# Designing a nanobody against a galectin

A protein surface built from beta strands poses a double chemical problem. Its exposed backbone needs hydrogen-bond partners at the right spacing, while its side chains, a mixture of greasy and charged groups, need neighbours of suitable shape and polarity. The target here is a galectin, a member of a family of sugar-binding proteins, and the binder is a nanobody. All structures and outcomes are computed rather than measured, so each change in binding reflects how a predictive model rates that variant's interface.

Target sequence: MRIRGVVSEKAGRFHVNLLCSEEKDADNALHFNPRLDQSVVVFNTKKGGAWGKEERGRGNPFHHGQPFEVFLIATEKGFKAVIGDAEHHHFLYRIQPEHVRVMEVGGDLQLESVKIF

Starting nanobody: EVQLVESGGGLVQPGGSLTLSCAASGFTVSGYYMAWYRQAPGKKRELVAAIGIGSLKFYMDSVKGRFTISRDNAKNSVYLQMNSLRAEDTAVYYCARLDLGNPDGNSWGQGTLVTVSS

The predicted pose of the binder on its target:
Amino acid sequence: MRIRGVVSEKAGRFHVNLLCSEEKDADNALHFNPRLDQSVVVFNTKKGGAWGKEERGRGNPFHHGQPFEVFLIATEKGFKAVIGDAEHHHFLYRIQPEHVRVMEVGGDLQLESVKIF
Amino acid sequence: EVQLVESGGGLVQPGGSLTLSCAASGFTVSGYYMAWYRQAPGKKRELVAAIGIGSLKFYMDSVKGRFTISRDNAKNSVYLQMNSLRAEDTAVYYCARLDLGNPDGNSWGQGTLVTVSS
Repeated sequence: MRIRGVVSEKAGRFHVNLLCSEEKDADNALHFNPRLDQSVVVFNTKKGGAWGKEERGRGNPFHHGQPFEVFLIATEKGFKAVIGDAEHHHFLYRIQPEHVRVMEVGGDLQLESVKIF
Repeated sequence: EVQLVESGGGLVQPGGSLTLSCAASGFTVSGYYMAWYRQAPGKKRELVAAIGIGSLKFYMDSVKGRFTISRDNAKNSVYLQMNSLRAEDTAVYYCARLDLGNPDGNSWGQGTLVTVSS
């Protein structure tokens, strides 16, 4: 999955969710959450209504008002996040990627394109 | 020749519902990623929802739970069911056939106007 967009000038946060259904409280196989207000990128799952343990990538590669390109790659062992040309984090599966049915993007970004492999 | 024809736009009150239709010709919708974009006056065109070759769907979070994208392969058509409409949903809505990773290669319809006003 490739996502291209521009981070809003006054961005706090944006997110990508890989959801297991269209249901309101669907399990979330990956919550990918860049937090410019905290200078961190957070990774988590939501299972049965409960968040798991947060994982954090090193640093914050996202900048206010700047374009970005993110790859979220389902590998054999986990989701690999590649931001720009560098691997940022490798999030081991807690929910298998075959259960993903819905992708959701929201927050303080202007989404330009999404490609799913 | 690839053609996309949108219909179903109109004037609706806040909280109302509309169903947008996109009739495709010149290709089979089941073989492509199909999308709905919208453009409000003075704003950039934004992706609202998309449906992949399988059953995989994409939504902006501002519309998830209110809008549903679907595909009818027998009618070679794509739909956007819009519920709980708000004033901020007012825009021209465009159906698109996505070119894989290159928005400049997308095929577009002419758009259908949706106005949400009391």

Residues are numbered sequentially along each chain, without an antibody numbering scheme. In the starting model, binder Lys57 and Tyr59 in the CDR2 loop and framework Asp61 pair their backbones with the target strand running from Arg101 to Val105. Binder Leu56 and Phe58 lie against mostly hydrophobic side chains, while CDR1 and CDR3 approach the end of the target chain. Every substitution is made in the binder, and each trial is compared with the parent, the best design so far.

Trial 1. Q: What does changing Gly101 to Tyr in CDR3 do? A: The modelled interaction stays about the same. Glycine only grazes target Arg2, Arg4 and Lys115, and tyrosine merely brushes Lys115. The added ring seems to find no steady partner, and the parent is kept.

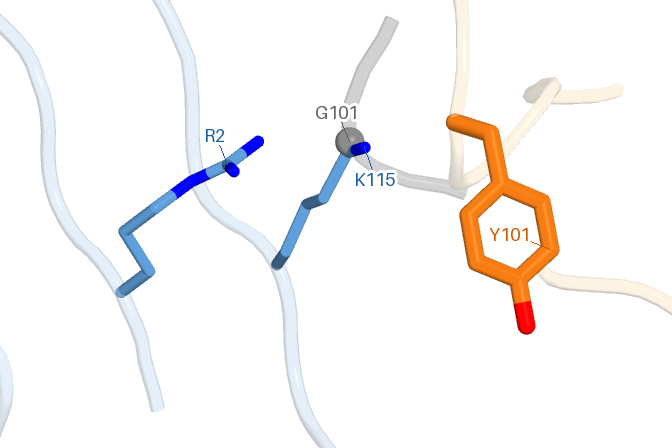
Gly101 to Tyr, with the old side chain in gray, the new one in orange and target Arg2 and Lys115 in blue. Dashes in these pictures mark polar contacts in a single prediction; the text follows the consensus of the predictions, so the two can differ.

Trial 2. Q: How does Tyr59 to Lys in CDR2 fare? A: It is predicted to be very harmful. Tyrosine hydrogen bonds to target Glu22, rests against Val102 and pairs its backbone with Met103 and Val105. With lysine, the binder cannot be placed reliably. A positive charge might seem a good match for the glutamate, but a flexible chain is probably a poor replacement for the ring and its hydroxyl.

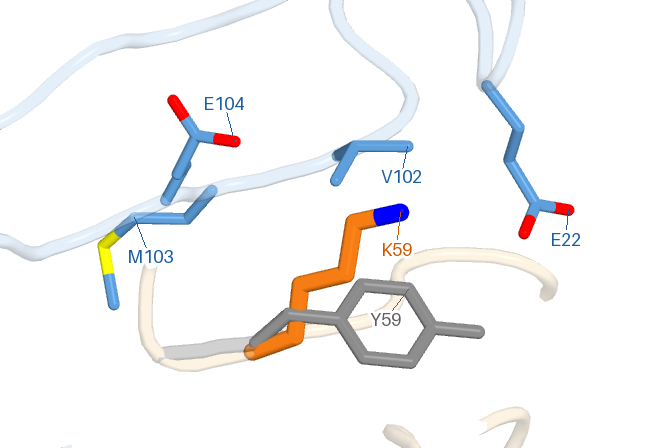
Tyr59 to Lys, with target Glu22, Val102, Met103 and Glu104.

Trial 3. Q: What about Phe58 to Trp, next door? A: The modelled interaction gets much weaker. Phenylalanine sits in a hydrophobic patch formed by target Met103, Val105, Leu111 and Val114, whereas the variant has no dependable binding arrangement. Tryptophan is also hydrophobic, so its larger, rigid ring system is the likely difficulty.

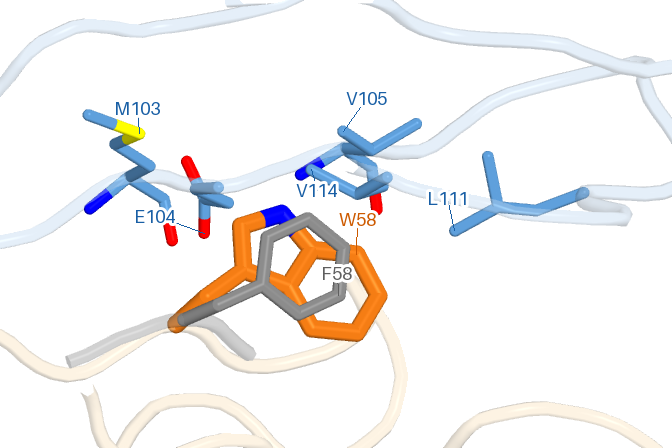
Phe58 to Trp, laid onto the parent's pose, with target Met103, Glu104, Val105, Leu111 and Val114.

Trial 4. Q: What follows from Tyr33 to Asn in CDR1? A: The modelled interaction gets much stronger, and this variant becomes the parent. Tyrosine simply leans on target Ile116. Asparagine keeps that contact and adds a hydrogen bond to the isoleucine's backbone, while binder Phe58 gains contact with target Met1. The short amide appears to put a polar group just where the target backbone can use it.

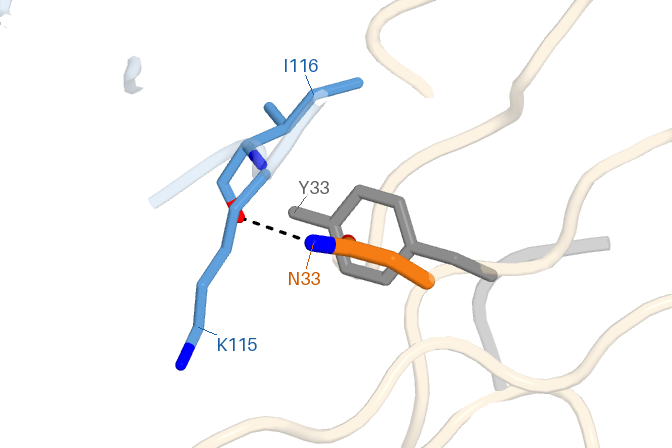
Tyr33 to Asn, with target Lys115 and Ile116.

Trial 5. Q: What happens with Phe58 to Asp and Tyr59 to His in CDR2, plus Asp99 to Pro in CDR3? A: Together they are predicted to be very harmful. In the parent, Phe58 covers the hydrophobic patch, Tyr59 bonds to target Glu22, and Asp99 has no lasting contact. The variant's position is uncertain. Burying a charge at 58 is a plausible cause, but the three effects cannot be separated.

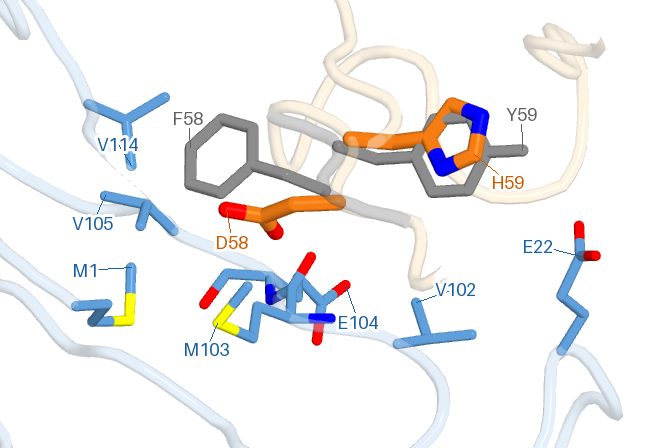
Phe58 to Asp and Tyr59 to His, laid onto the parent's pose, with target Met1, Glu22, Val102, Met103, Glu104, Val105 and Val114.

Trial 6. Q: How does the design respond to Asn33 to Arg? A: Its modelled interaction gets weaker. The hydrogen bond to the backbone of target Ile116 disappears, and arginine only skims Val114, Lys115 and Ile116. Binder Phe58 also loses target Met1. Arginine can donate hydrogen bonds, but it is probably too long to make this one.

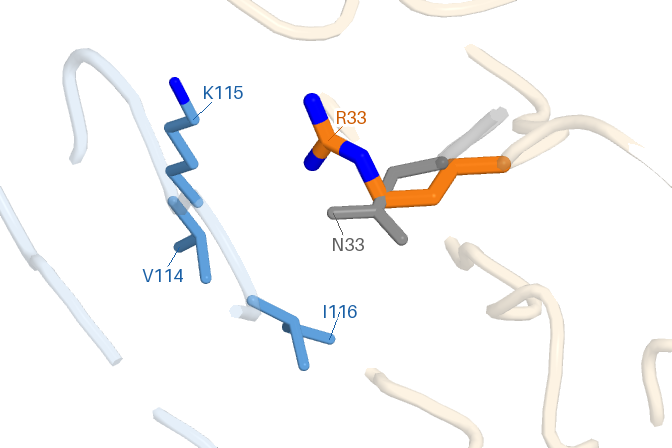
Asn33 to Arg, with target Val114, Lys115 and Ile116.

Trial 7. Q: What comes of Asp99 to Asn, Leu100 to Tyr and Asn102 to Asp, all in CDR3? A: The set is predicted to be helpful, and all three pass into the new parent. Leu100 has a backbone hydrogen bond to target Lys115, whereas Tyr100 makes one to target Arg2 and lies against Lys115. Binder Asp102 lightly touches target Arg2, and position 99 has no steady contact before or after. Elsewhere, binder Gly101 gains a backbone hydrogen bond to target Ser113, and binder Leu56 loses target Val100. The loop may be better seated, though this trial cannot credit any single substitution.

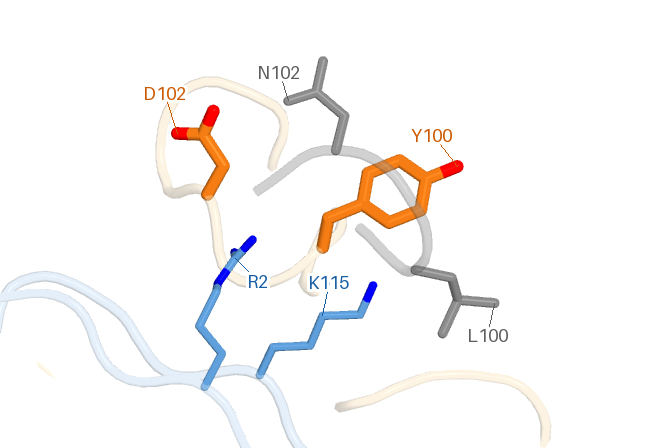
Leu100 to Tyr and Asn102 to Asp, with target Arg2 and Lys115.

Trial 8. Q: What is the effect of Leu56 to Phe in CDR2? A: The modelled interaction gets weaker. Leucine contacts target Arg101 and Ile116, and phenylalanine adds Met1, Val100, Val102 and Met103. However, binder Phe58 loses target Met1, and binder Gly101 loses its bond to target Ser113. The larger ring may win its contacts at the expense of the fit elsewhere.

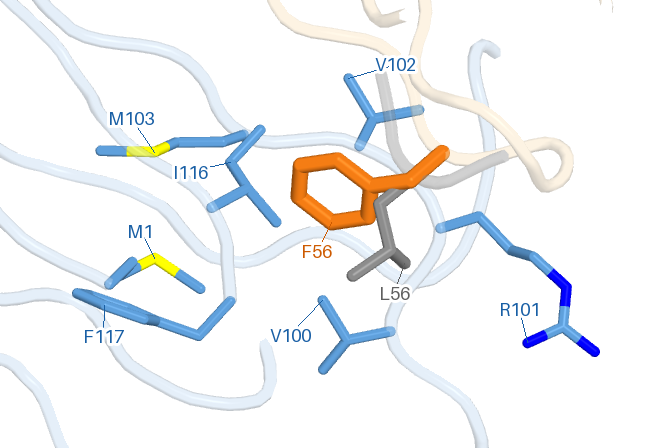
Leu56 to Phe, with target Met1, Val100 through Met103, Ile116 and Phe117.

Trial 9. Q: What does Asn33 to Ala do? A: It is predicted to be harmful. Alanine's methyl group cannot hydrogen bond to the backbone of target Ile116 and finds no other steady contact, although binder Leu56 regains target Val100. This suggests that asparagine's value comes from its amide as well as its modest size.

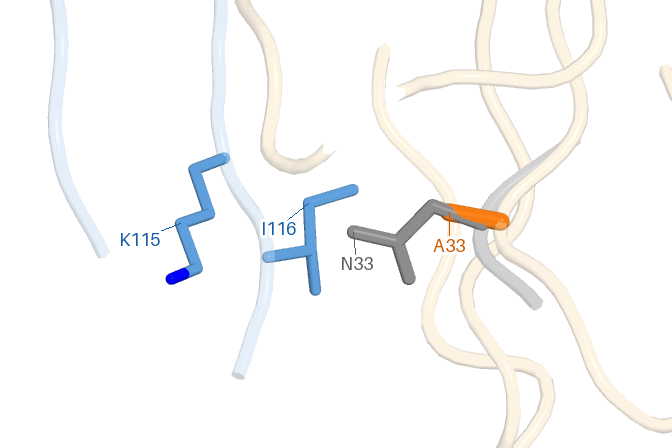
Asn33 to Ala, with target Lys115 and Ile116.

Trial 10. Q: How do Val29 to Phe and Asn33 to Tyr in CDR1 fare alongside Tyr100 to Arg in CDR3? A: The modelled interaction gets far weaker. Neither residue at 29 engages the target steadily. Tyr33 touches target Ile116 without the hydrogen bond, and Arg100 stays against target Lys115 but loses the backbone bond to Arg2. Both lost bonds may matter, as may placing a positive charge near two others.

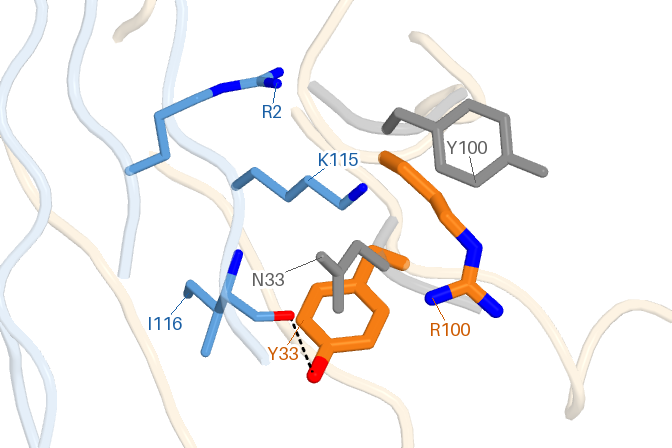
Tyr100 to Arg and Asn33 to Tyr, with target Arg2, Lys115 and Ile116.

Trial 11. Q: What about Lys57 to Trp in CDR2? A: This substitution is predicted to be very harmful. Lysine forms a salt bridge with target Glu22 while its backbone pairs with Arg101 and Met103. With tryptophan, no trustworthy complex emerges. Removing the charge and adding bulk beside the paired strands could both contribute.

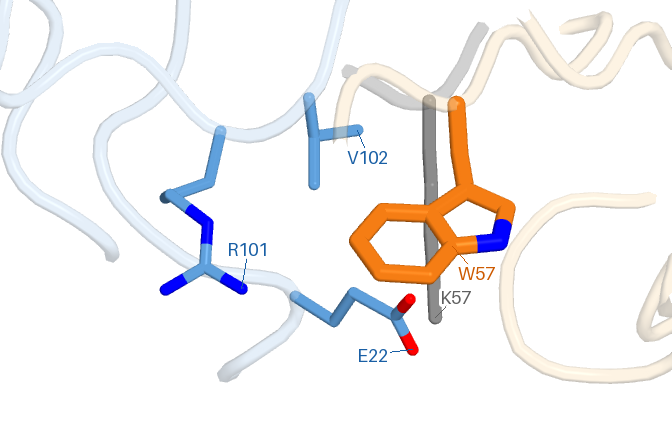
Lys57 to Trp, with target Glu22, Arg101 and Val102.

Trial 12. Q: What happens when Asn33 to Tyr, Leu56 to Phe and Tyr100 to Leu are combined? A: The modelled interaction gets much weaker. In the parent, these positions supply hydrogen bonds to target Ile116 and Arg2, along with contacts to Arg101 and Lys115. The variant cannot be positioned with confidence. Tyr33 and Phe56 are each the less favored residue in earlier single comparisons, so their costs may accumulate.

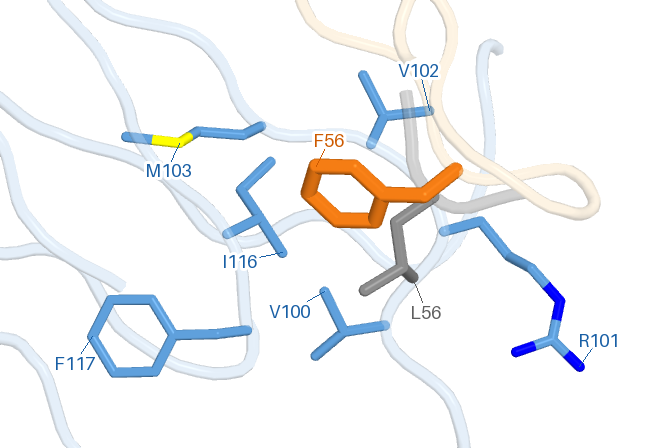
Leu56 to Phe, with target Val100 through Met103, Ile116 and Phe117.

Trial 13. Q: How does Leu56 to Asp turn out? A: It is predicted to be very harmful. Leucine lies against target Arg101 and Ile116, while the aspartate variant has no reliable placement. Although the nearby arginine offers an opposite charge, this largely nonpolar spot probably cannot repay the cost of stripping water from a carboxylate.

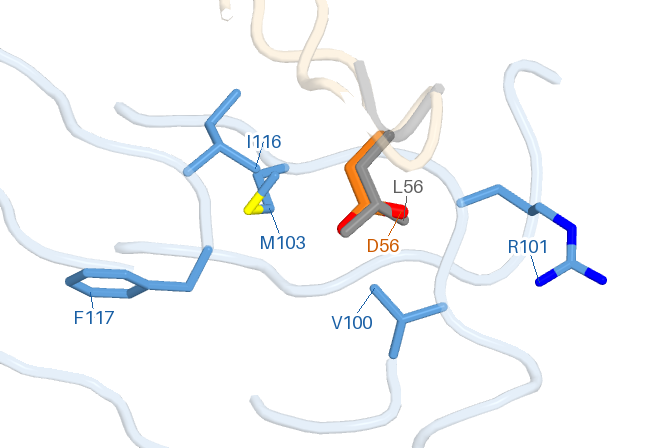
Leu56 to Asp, laid onto the parent's pose, with target Val100, Arg101, Met103, Ile116 and Phe117.

Trial 14. Q: What do Ala50 to Val, Gly52 to Ala and Tyr59 to Leu do together in CDR2? A: They make the modelled interaction far weaker. Position 50 still only grazes the target, and Ala52 makes fuller contact with target Ile116 than glycine does. Leu59 keeps the backbone pairing with target Met103 but loses Glu22, Val102 and Val105. Binder Leu56, Phe58 and Met60 lose target Ile116, Met1 and Leu111 respectively, and binder Asp61 comes close to the like charge of target Glu104. Losing the tyrosine is a reasonable suspect, though it is not isolated here.

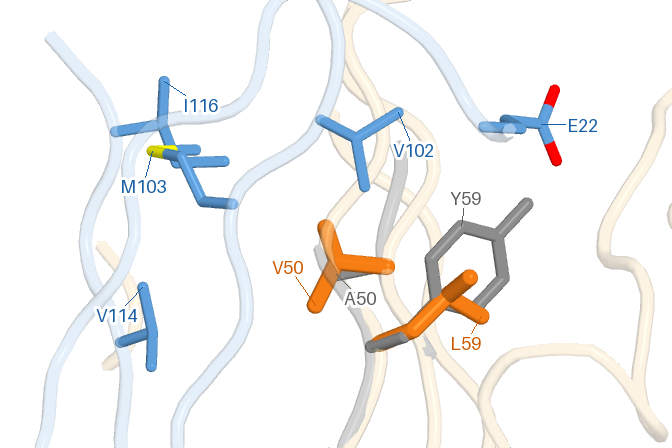
Tyr59 to Leu and Ala50 to Val, with target Glu22, Val102, Met103, Val114 and Ile116.

Trial 15. Q: What does Tyr100 to Leu do on its own? A: The modelled interaction gets weaker. Leucine still rests against target Lys115, but the backbone hydrogen bond to target Arg2 is gone. This isolates a contribution from Tyr100 within the set from trial 7. Since the bond involves the backbone, the ring may act indirectly by positioning the loop.

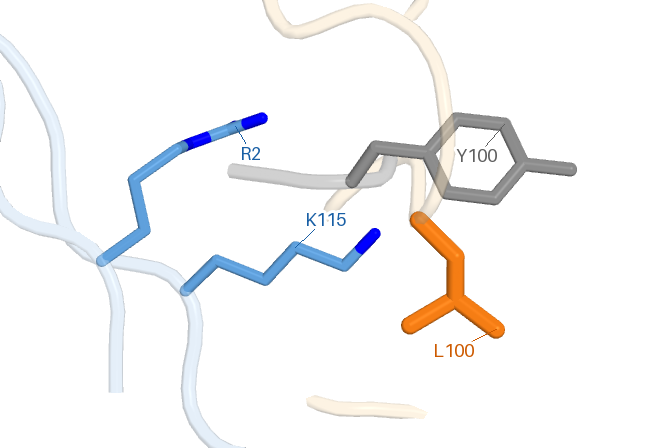
Tyr100 to Leu, with target Arg2 and Lys115.

Trial 16. Q: What is the result of Tyr59 to Trp? A: It is predicted to be harmful. Tryptophan preserves the backbone pairing and the contacts with target Glu22 and Val102, but its hydrogen bond goes to Glu104 instead of Glu22. Binder Leu47 and Leu56 gain contacts. Against that, binder Asn33 loses its bond to target Ile116, binder Phe58 and Lys64 lose target Met1 and Leu19 respectively, and binder Asp61 nears the negative charge of target Glu104. The bigger ring seems to fit only by shifting the wider interface.

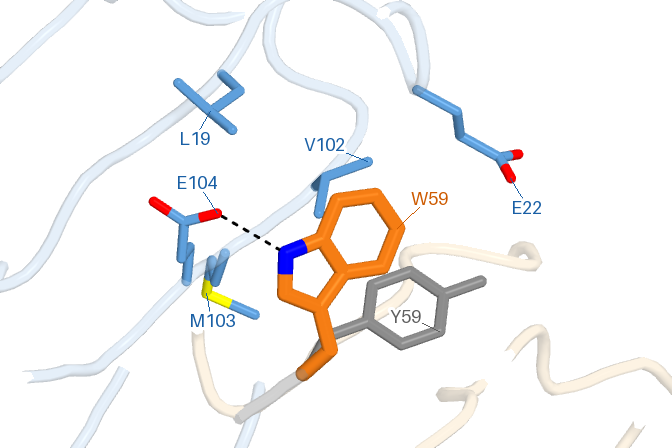
Tyr59 to Trp, with target Leu19, Glu22, Val102, Met103 and Glu104.

Trial 17. Q: How does Asn33 to Tyr fare with Gly101 to Glu and Pro103 to Asp in CDR3? A: The modelled interaction gets weaker. Where proline rests on target Ser113, Asp103 hydrogen bonds to it and forms a salt bridge with target Lys115. The backbone bond from binder position 101 moves from that serine to the lysine, which binder Asn99 also engages. However, Tyr33 touches target Ile116 without bonding, binder Tyr100 loses target Arg2 and Lys115, and binder Phe58 loses target Met1. The cost of Tyr33 could mask any benefit from the acidic pair.

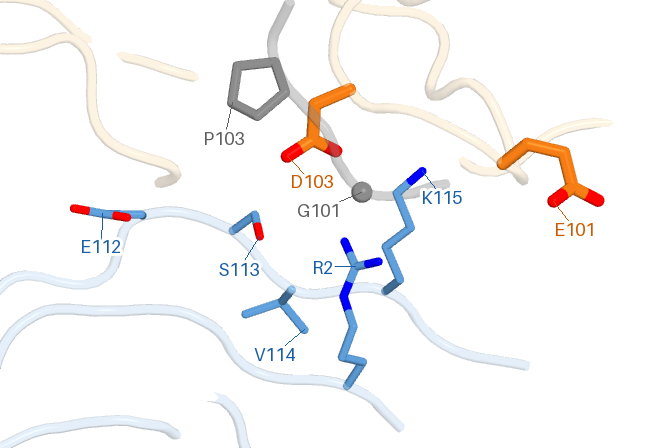
Pro103 to Asp and Gly101 to Glu, with target Arg2 and Glu112 through Lys115.

Trial 18. Q: What does Phe58 to Met do? A: The modelled interaction gets stronger, and the substitution is kept. Methionine covers target Met103, Val105, Leu111 and Val114 as phenylalanine does, giving up Met1. In the binder framework, Tyr37 gains a hydrogen bond to the backbone of target Glu112, and Leu47 meets target Leu111 and Ser113. Binder Lys57 loses its packing against target Glu22 but keeps the salt bridge, and binder Gly101 loses its bond to target Ser113. A slimmer, flexible hydrophobic chain may let the framework settle closer.

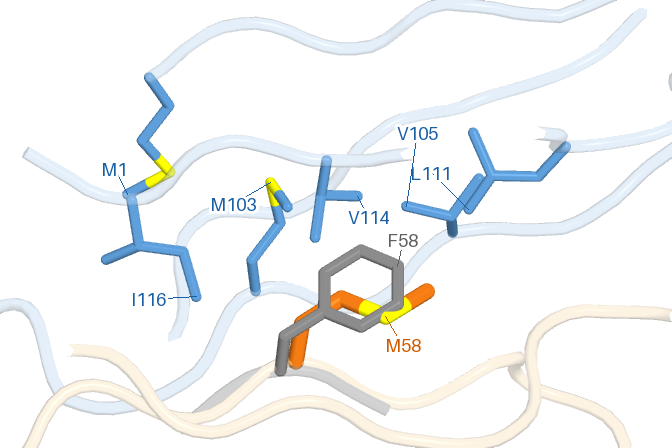
Phe58 to Met, with target Met1, Met103, Val105, Leu111, Val114 and Ile116.

The best design overall comes from trial 18 and carries Tyr33 to Asn, Phe58 to Met, Asp99 to Asn, Leu100 to Tyr and Asn102 to Asp. Its modelled interaction is much stronger than that of the starting nanobody, and its interface is predicted with confidence.

Final nanobody: EVQLVESGGGLVQPGGSLTLSCAASGFTVSGYNMAWYRQAPGKKRELVAAIGIGSLKMYMDSVKGRFTISRDNAKNSVYLQMNSLRAEDTAVYYCARLNYGDPDGNSWGQGTLVTVSS

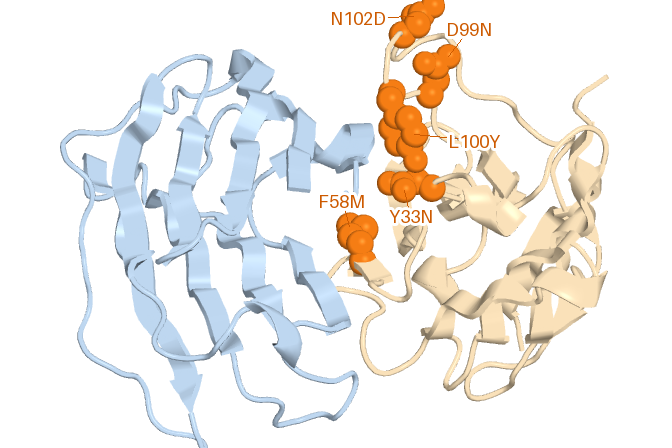
The final complex, with the target in pale blue, the binder in pale orange and side chains that differ from the start as orange spheres.

What does this galectin want from a binder? The predictions favor a segment from binder positions 56 to 61 that pairs its backbone with the target strand from Arg101 to Val105. Its hydrophobic side chains do best at moderate size, with Leu56 against target Ile116 and Met58 on the patch of target Met103, Val105, Leu111 and Val114. Target Glu22 is best served by a positive charge from binder Lys57 and a hydroxyl-bearing ring from binder Tyr59.

Around that core, the models favor a short amide at binder position 33 to bond with the backbone of target Ile116, and tyrosine at binder position 100 beside target Lys115. Framework residues Tyr37, Leu47, Met60, Asp61 and Lys64 extend the interface. The predictions argue against bulkier rings at binder positions 56 through 59, negative charge at 56 and probably 58, and giving up Asn33, Lys57 or Tyr59. They also favor judging a substitution across the whole interface, because extra contacts at one position can come with losses at others.